Shaping a nanobody against a Streptomyces recombinase domain protein

A phenylalanine on a helix was the landmark of this site, with small hydrophobic side chains on the turns that followed it and a tryptophan on a nearby strand. It belonged to our target, a resolvase/invertase-type recombinase catalytic domain-containing protein from Streptomyces. All the structures and binding outcomes here were computed, and none was tested by experiment.

The target sequence was: MRRRKLTFGLYADAEGLARVRSLVEDAVASGGARITTMSERPAADAYDFLAAQWAVEHPGQSSGARQPIELRVRLLCSLRTRRSLRKAVIEALCPEGTAPHTCHVPWSAA

The starting binder, a nanobody of 119 residues, was: DVQLVESGGGLVQAGGSLRLSCAASGFTLSNDIMYWGRQAPGKGREWVSGIYIGTGRIAYASSVKGRFTISRDNAKNTLYLQMNNLKPEDTALYYCAKRVRDIESKLYWGQGTQVTVSS

Folding the sequences together gives this model.
Amino acid sequence: MRRRKLTFGLYADAEGLARVRSLVEDAVASGGARITTMSERPAADAYDFLAAQWAVEHPGQSSGARQPIELRVRLLCSLRTRRSLRKAVIEALCPEGTAPHTCHVPWSAA
Amino acid sequence: DVQLVESGGGLVQAGGSLRLSCAASGFTLSNDIMYWGRQAPGKGREWVSGIYIGTGRIAYASSVKGRFTISRDNAKNTLYLQMNNLKPEDTALYYCAKRVRDIESKLYWGQGTQVTVSS
């Protein structure tokens, strides 16, 4: 068990952010990890490309209150568990995988 | 190795035009999102125009819509940005970027090409 970090760039409004926070909590609830902190900040300079992705995927639609956000999750877990959690969150956000689709919450994960 | 190399920048008077090129190597332009971004001194990055290669969907930031046109040449593996009616506020370092929509979510970008628009 070591201190580890997951970082998600998101193009989200309050509802989209709440959904991603809940997905992280659900993934951790399956065991092997503990969230020590979960924090967010505006991150337009780091994740402006997610706004471009949204615009391309949703032609003619207003983005509403969406903004680029960095969600940082600090964990106590193994490296294997960190990889599994990251994958689980991404798969819940993007169930179509790599196929072309529209993302309600465009994301980038590290 | 994936590499993106921008060219076509320079000094131009307001109202002028430039065409930027982004030569890609180490991959074929395919099922990816590519875009042009820019960064002026003392400001954050902003996206300018994007294209989803697979479907051909295109988007522009409101500040450049009607003046800039994104396009591609798959045979040359090159992305273009035609910039017309340039304004001093368009002065920036312009870069192209590629995002692969997969589980790794990698972002690749070039070193950029400088565009300077004199009043």

Residues were numbered sequentially along each chain, without an antibody scheme. At the start, the binder's Tyr35, Arg99 and Leu107 surrounded that phenylalanine, Phe49, while its framework Trp47 lay across target Ala51, Ala52 and Ala55. Each round put mutations into the best design so far, which I'll call the working design.

Round one was R57L/R101Y. Binder Arg57, in CDR2, had touched target Val56, while Arg101, in CDR3, made a salt bridge to target Glu57 and hydrogen-bonded to target His101. The predicted outcome for binding was essentially no change, so the starting design stayed. Leu57 touched target Val56 and Pro59, and Tyr101 hydrogen-bonded to target Gln53 and lay against His101 and Trp107. That aromatic contact may have made up for the lost charge pair.

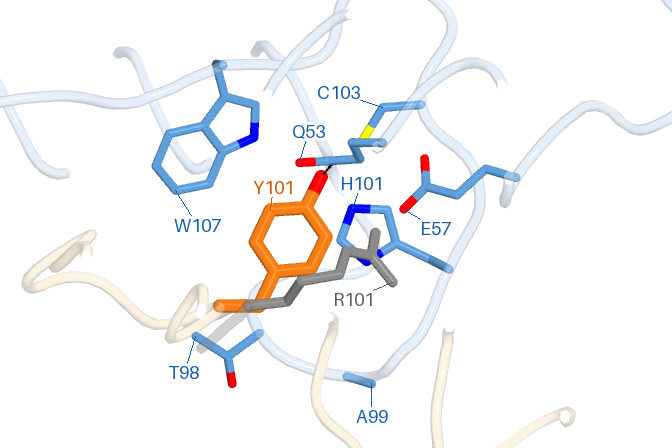
R101Y, with the old side chain gray, the new one orange, and target residues including Gln53, Glu57, His101 and Trp107 blue. Here and below, any dashes link polar atoms that lie close in one sampled model; the text counts only contacts that most of the models share.

Round two brought Y52L/S105N. Binder Tyr52, in CDR2, had rested on target Val56 and Pro100, and Ser105, in CDR3, on target Trp107. Predicted affinity rose, and this became the working design. Leu52 kept only the Val56 contact, while Asn105 added a hydrogen bond to the backbone of Trp107. The longer amide may have reached that strand more easily, although neither mutation was tested alone.

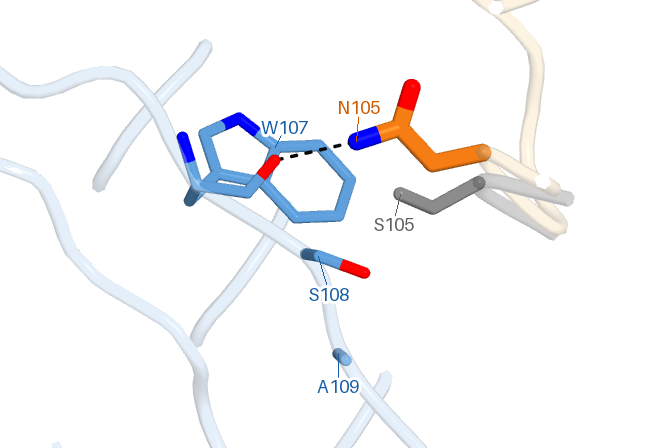
S105N beside target Trp107, Ser108 and Ala109.

Round three moved to CDR1 with I33N/Y35W. Binder Ile33 had contacted target Gln53 and Val56, and Tyr35 had contacted Phe49. Modeled binding worsened, and the pair was dropped. The variant could not be placed reliably on the target, so there were no new contacts to read. A polar group beside the valine, or a bulkier ring beside the phenylalanine, could have been responsible.

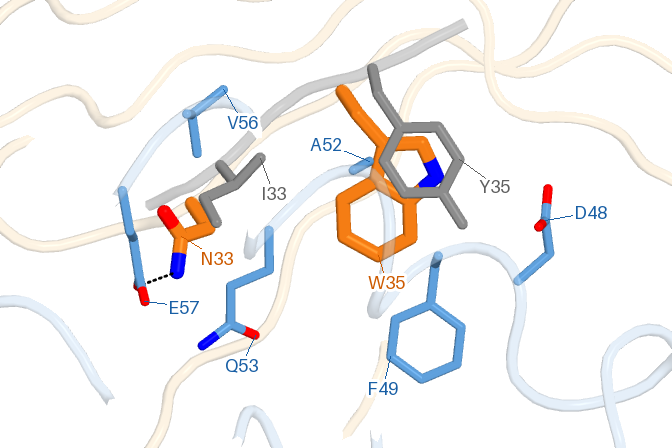
I33N/Y35W with target Phe49, Ala52, Gln53 and Val56.

Round four was R99L/N105S. Binder Arg99 had lain against Phe49 and hydrogen-bonded to target Gln53, and both it and Asn105 had bonded to the backbone of target Trp107. The computed result was about the same binding, and the working design stood. Those hydrogen bonds disappeared, but Leu99 still touched Phe49 and Ser105 still touched Trp107. This suggested that nonpolar contact could stand in for the polar bonds here.

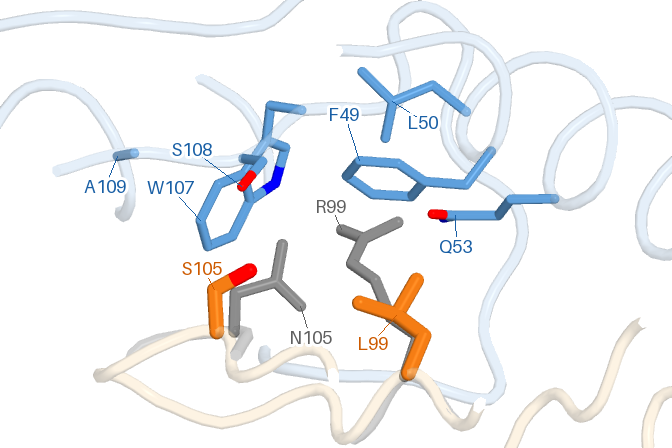
R99L/N105S near target Phe49, Gln53 and Trp107.

Round five combined A59I/R99T/L107F. Binder Ala59, in CDR2, had sat against target Ala55 and Val56, with Arg99 and Leu107 of CDR3 against Phe49. Expected affinity fell, and nothing was kept. Ile59 additionally reached target Ala52, and Thr99 and Phe107 both met Phe49, though the arginine's hydrogen bonds were gone. A branched side chain at 59 perhaps crowded the helix, but the other mutations could have shared the cost.

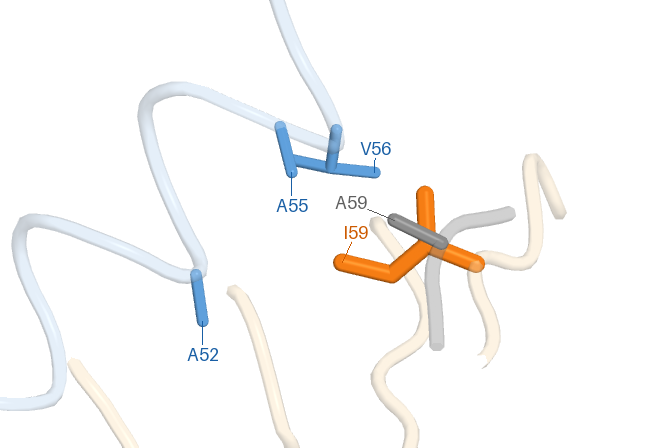
A59I facing target Ala52, Ala55 and Val56.

Round six tried G50M/R57L/R99M. In the working design, Gly50 of CDR2 grazed target Val56, Arg57 touched target Pro59, and Arg99 engaged Phe49, Gln53 and Trp107. Binding held in the prediction, and the mutations were left behind. Met50 reached target Ala52, Gln53 and Val56, Met99 lay on Phe49 and Gln53 without hydrogen bonds, and Leu57 only brushed Val56. Gains and losses may have canceled.

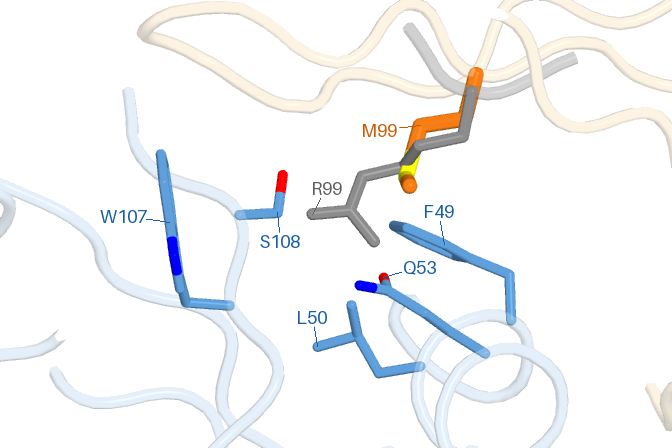
R99M among target Phe49, Leu50, Gln53 and Trp107.

Round seven made the CDR3 substitutions R101K/I103L. Binder Arg101 had paired with target Glu57 and touched His101, while Ile103 only skimmed target Arg86. The predicted outcome was no real change, and the working design remained. Lys101 preserved the salt bridge, and Leu103 stayed at the fringe of target Arg86, Ile90 and Trp107. Either positive side chain apparently suited the glutamate.

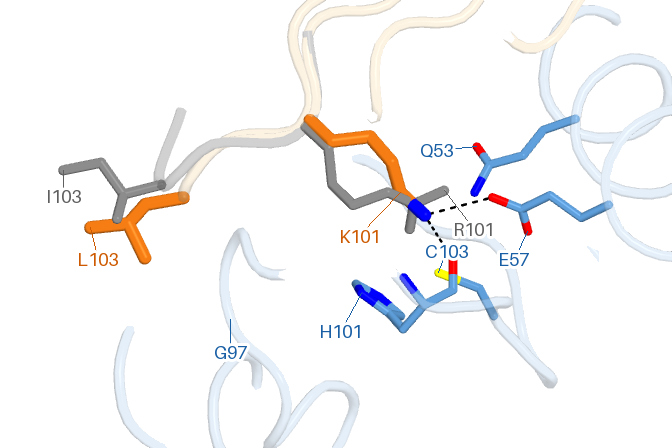
R101K/I103L with target Gln53, Glu57 and His101.

Round eight was R99L/L107P. Both original binder residues had contacted Phe49, with the arginine also bonding to target Gln53 and Trp107. Computed affinity rose, and both mutations were carried forward. Leu99 rested against Phe49 and Gln53, and Pro107 against Phe49. Nonpolar side chains plausibly suited the ring, and proline may have stiffened the loop. Since R99L had been neutral alongside N105S, its accompanying mutation seemed to matter.

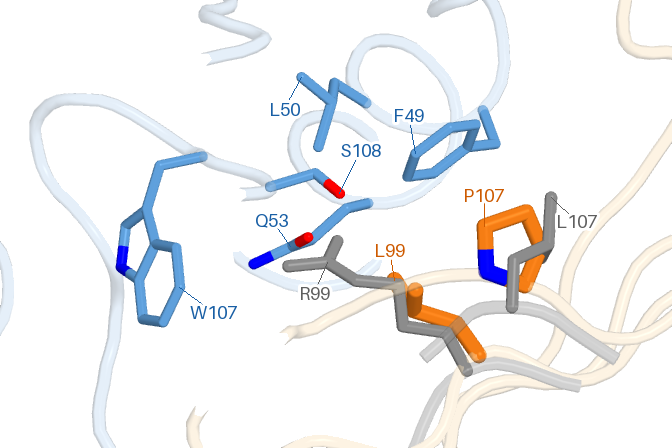
R99L/L107P near target Phe49, Leu50 and Gln53.

Round nine introduced L52M/I103Y. Binder Leu52 had touched target Val56, and Ile103 now hydrogen-bonded through its backbone to target Arg86. Modeled binding held steady, so neither mutation was adopted. Met52 extended to target Glu57, and Tyr103 made the same backbone bond. Such a bond needs no particular side chain, which probably explained the tolerance at 103.

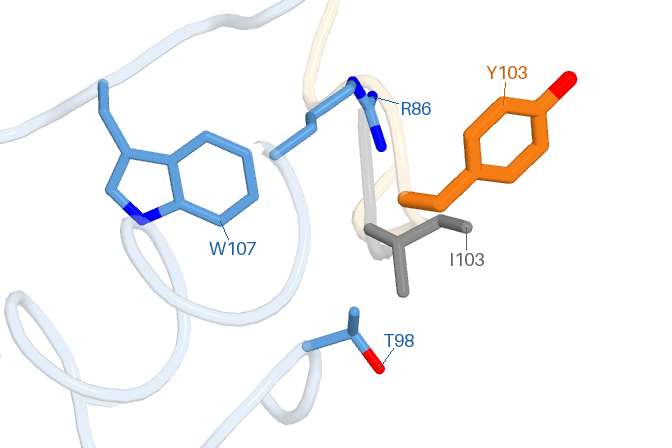
I103Y beside target Arg86, Thr98 and Trp107.

Round ten paired L52W/P107M, replacing the binder's leucine on Val56 and its proline on Phe49. The outcome was a predicted decline in binding, and the variant was set aside. Trp52 spread over target Val56, Glu57, Pro100 and His101, and Met107 still met Phe49, but binder Ile33 lost Val56. The large indole may have displaced its neighbor, or the loop may have missed the proline's rigidity.

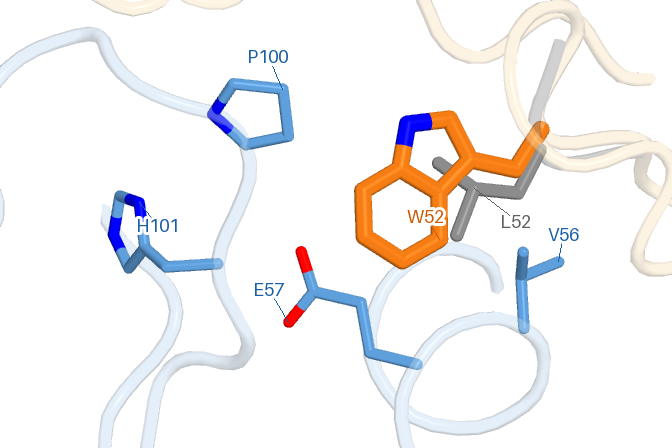
L52W with target Val56, Glu57, Pro100 and His101.

Round eleven was A59I/P107Y. Binder Ala59 had faced target Ala55 and Val56, and Pro107 had faced Phe49. Predicted affinity fell sharply, and the working design was unchanged. Ile59 kept the alanine's partners, and Tyr107 gained hydrogen bonds to target Gln53 and the Phe49 backbone, yet binder Leu52 came off Val56. Extra bulk at either position may have shifted the binder along the helix, at a cost the new bonds could not repay.

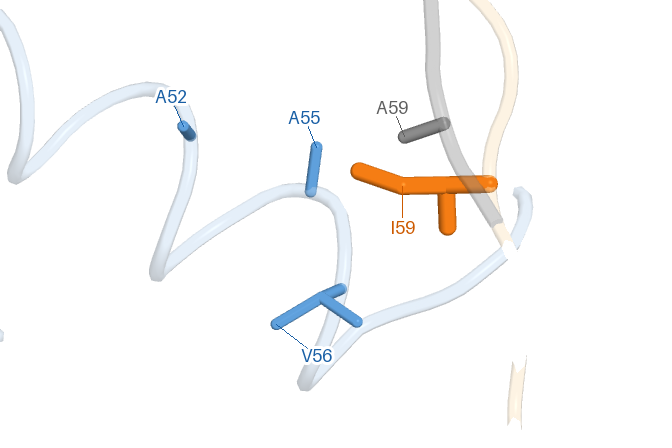
A59I alongside target Ala52, Ala55 and Val56.

Round twelve tested L52Y/R57T/N105S. Binder Leu52 and Arg57 had shared target Val56, the arginine also touched Pro59, and Asn105 bonded to target Trp107 and Ser108. Binding was computed to hold, and nothing was carried forward. The replacements kept those contacts, with Tyr52 adding target Glu57. Serine could evidently bond to the strand too, so the gain in round two probably depended on its setting.

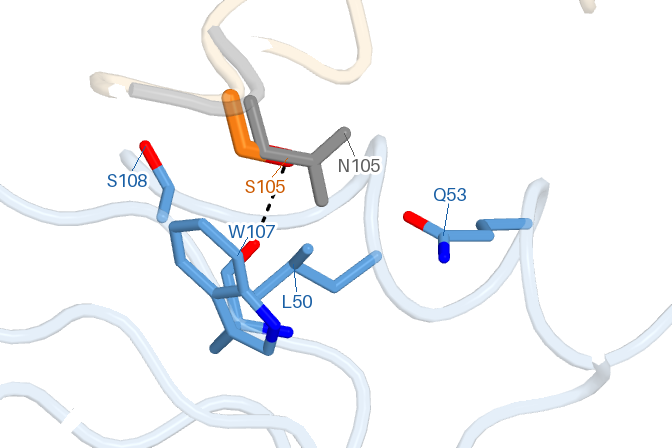
N105S near target Gln53, Trp107 and Ser108.

Round thirteen brought Y35W/G50Q. Binder Tyr35 had leaned on Phe49, and Gly50 had scarcely reached Val56. The result was a large decline in predicted binding, and both were discarded. No dependable binding arrangement emerged. Both variants carrying Trp35 had ended this way, hinting that the indole did not fit, although it was never tried alone.

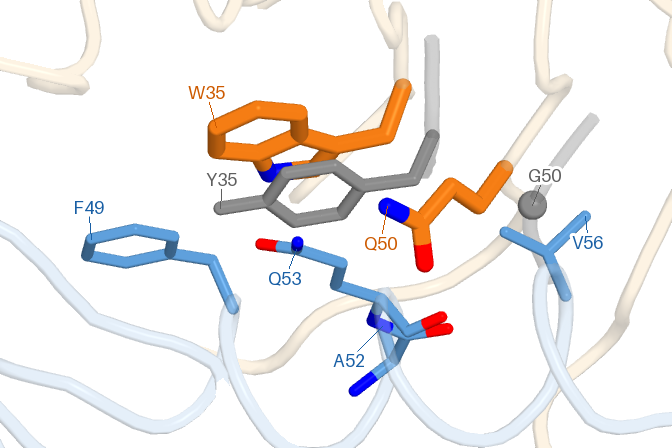
Y35W/G50Q with target Phe49, Ala52, Gln53 and Val56.

Round fourteen was A59V/R101H, changing the binder's alanine against Ala55 and Val56 and its arginine paired with Glu57. Expected affinity fell, so the working design stayed. Val59 touched the same residues, but the new histidine made only glancing contact, and binder Asn105 lost its hydrogen bond to target Trp107. Histidine, shorter and mostly uncharged, was probably a poor partner for the glutamate, and crowding at 59 may have contributed.

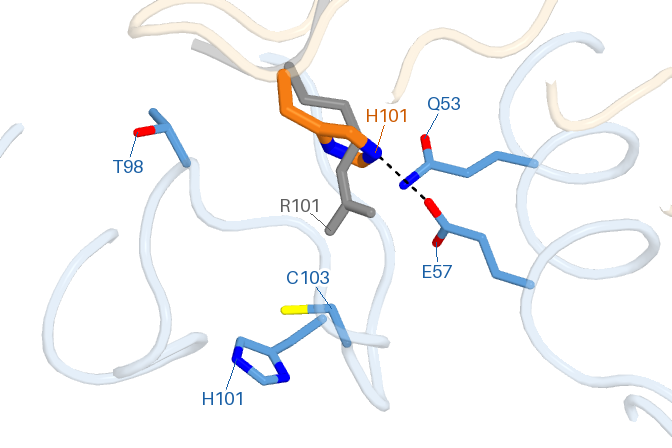
R101H near target Gln53, Glu57 and Thr98.

Round fifteen combined L52R/R57T/I103D. Binder Leu52 had touched Val56, Arg57 had touched Val56 and Pro59, and Ile103 had held target Arg86 only by a backbone bond. Modeled binding improved, and this became the working design. Arg52 formed a salt bridge with target Glu57, Asp103 added one with Arg86, and Thr57 kept Pro59. The binder's framework Trp109 also reached Phe49. Matching the target's charges was a likely reason, though no single mutation could be credited.

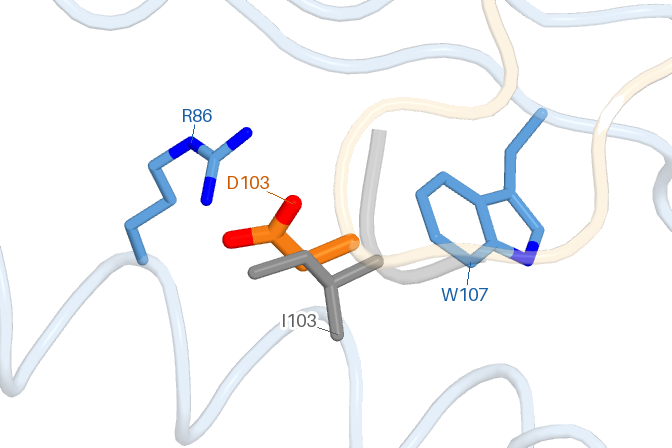
I103D beside target Arg86 and Trp107.

Round sixteen was R52P/R101S, at the binder arginines that both paired with target Glu57. The predicted outcome was a steep decline in binding, and the arginines were retained. The model gave no trustworthy placement for this variant. Leaving the glutamate without a positive partner could have explained it, as could a proline distorting CDR2.

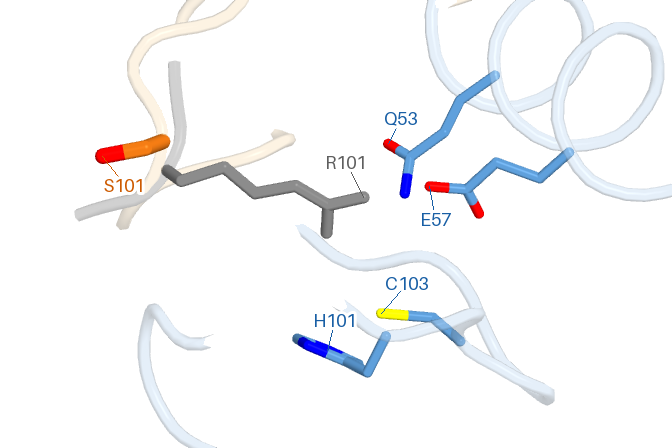
R101S, laid onto the earlier design's pose, with target Gln53, Glu57 and His101.

Round seventeen tried L99F/D103I. Binder Leu99 had contacted Phe49 and Gln53, and Asp103 had paired with target Arg86. Computed affinity stayed about level, and the working design stood. Phe99 touched only Gln53, and Ile103 kept the backbone bond without the salt bridge. That bridge may therefore have been worth little, unless the phenylalanine compensated in a way the contacts did not reveal.

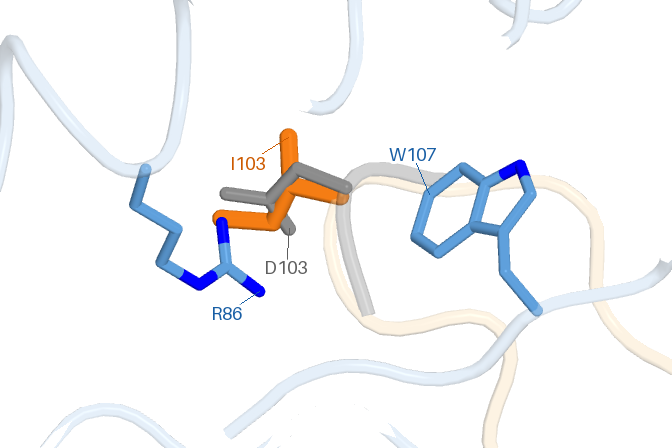
D103I beside target Arg86 and Trp107.

The best design overall came from round fifteen and differed from the start by Y52R/R57T/R99L/I103D/S105N/L107P. It was predicted to bind far better than the starting nanobody, with moderate confidence in the modeled interface.

Its sequence was: DVQLVESGGGLVQAGGSLRLSCAASGFTLSNDIMYWGRQAPGKGREWVSGIRIGTGTIAYASSVKGRFTISRDNAKNTLYLQMNNLKPEDTALYYCAKLVRDDENKPYWGQGTQVTVSS

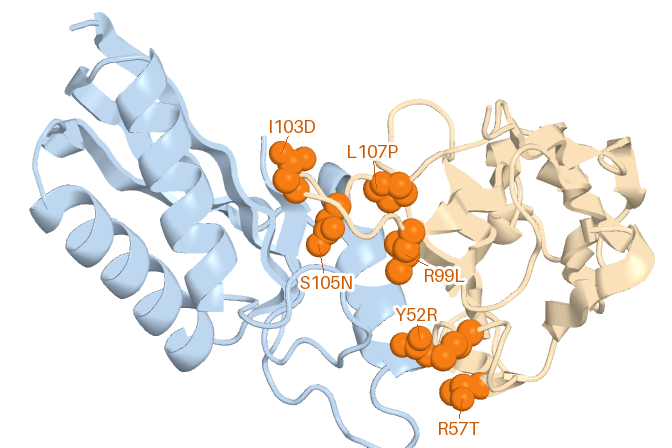
The whole final complex, with the target pale blue, the binder pale orange, and side chains that differ from the start as orange spheres.

So what did this target want? The predictions favored a snug, largely nonpolar surround for target Phe49, supplied by binder Tyr35, Leu99, Pro107 and Trp109, with position 99 accepting several side chains. Along the same helix, they favored keeping binder Ile33 and a small Ala59 against target Val56. Binder Trp47 covered the neighboring alanines but was never varied.

Around that core, the predictions favored positive charge facing target Glu57, from binder arginines at 52 and 101, although lysine or tyrosine at 101 was tolerated in earlier designs. A small polar residue at binder 105 suited the strand at target Trp107. Aspartate at binder 103 complemented target Arg86 but appeared optional.

The designs that fared worse in the predictions enlarged binder position 59, put tryptophan at 35 or 52, put methionine or an aromatic ring at 107, or removed both arginines facing Glu57. Those mutations always came in combination, so each warning remained an inference. Taken together, the predictions favored close fit and matched charge over added bulk.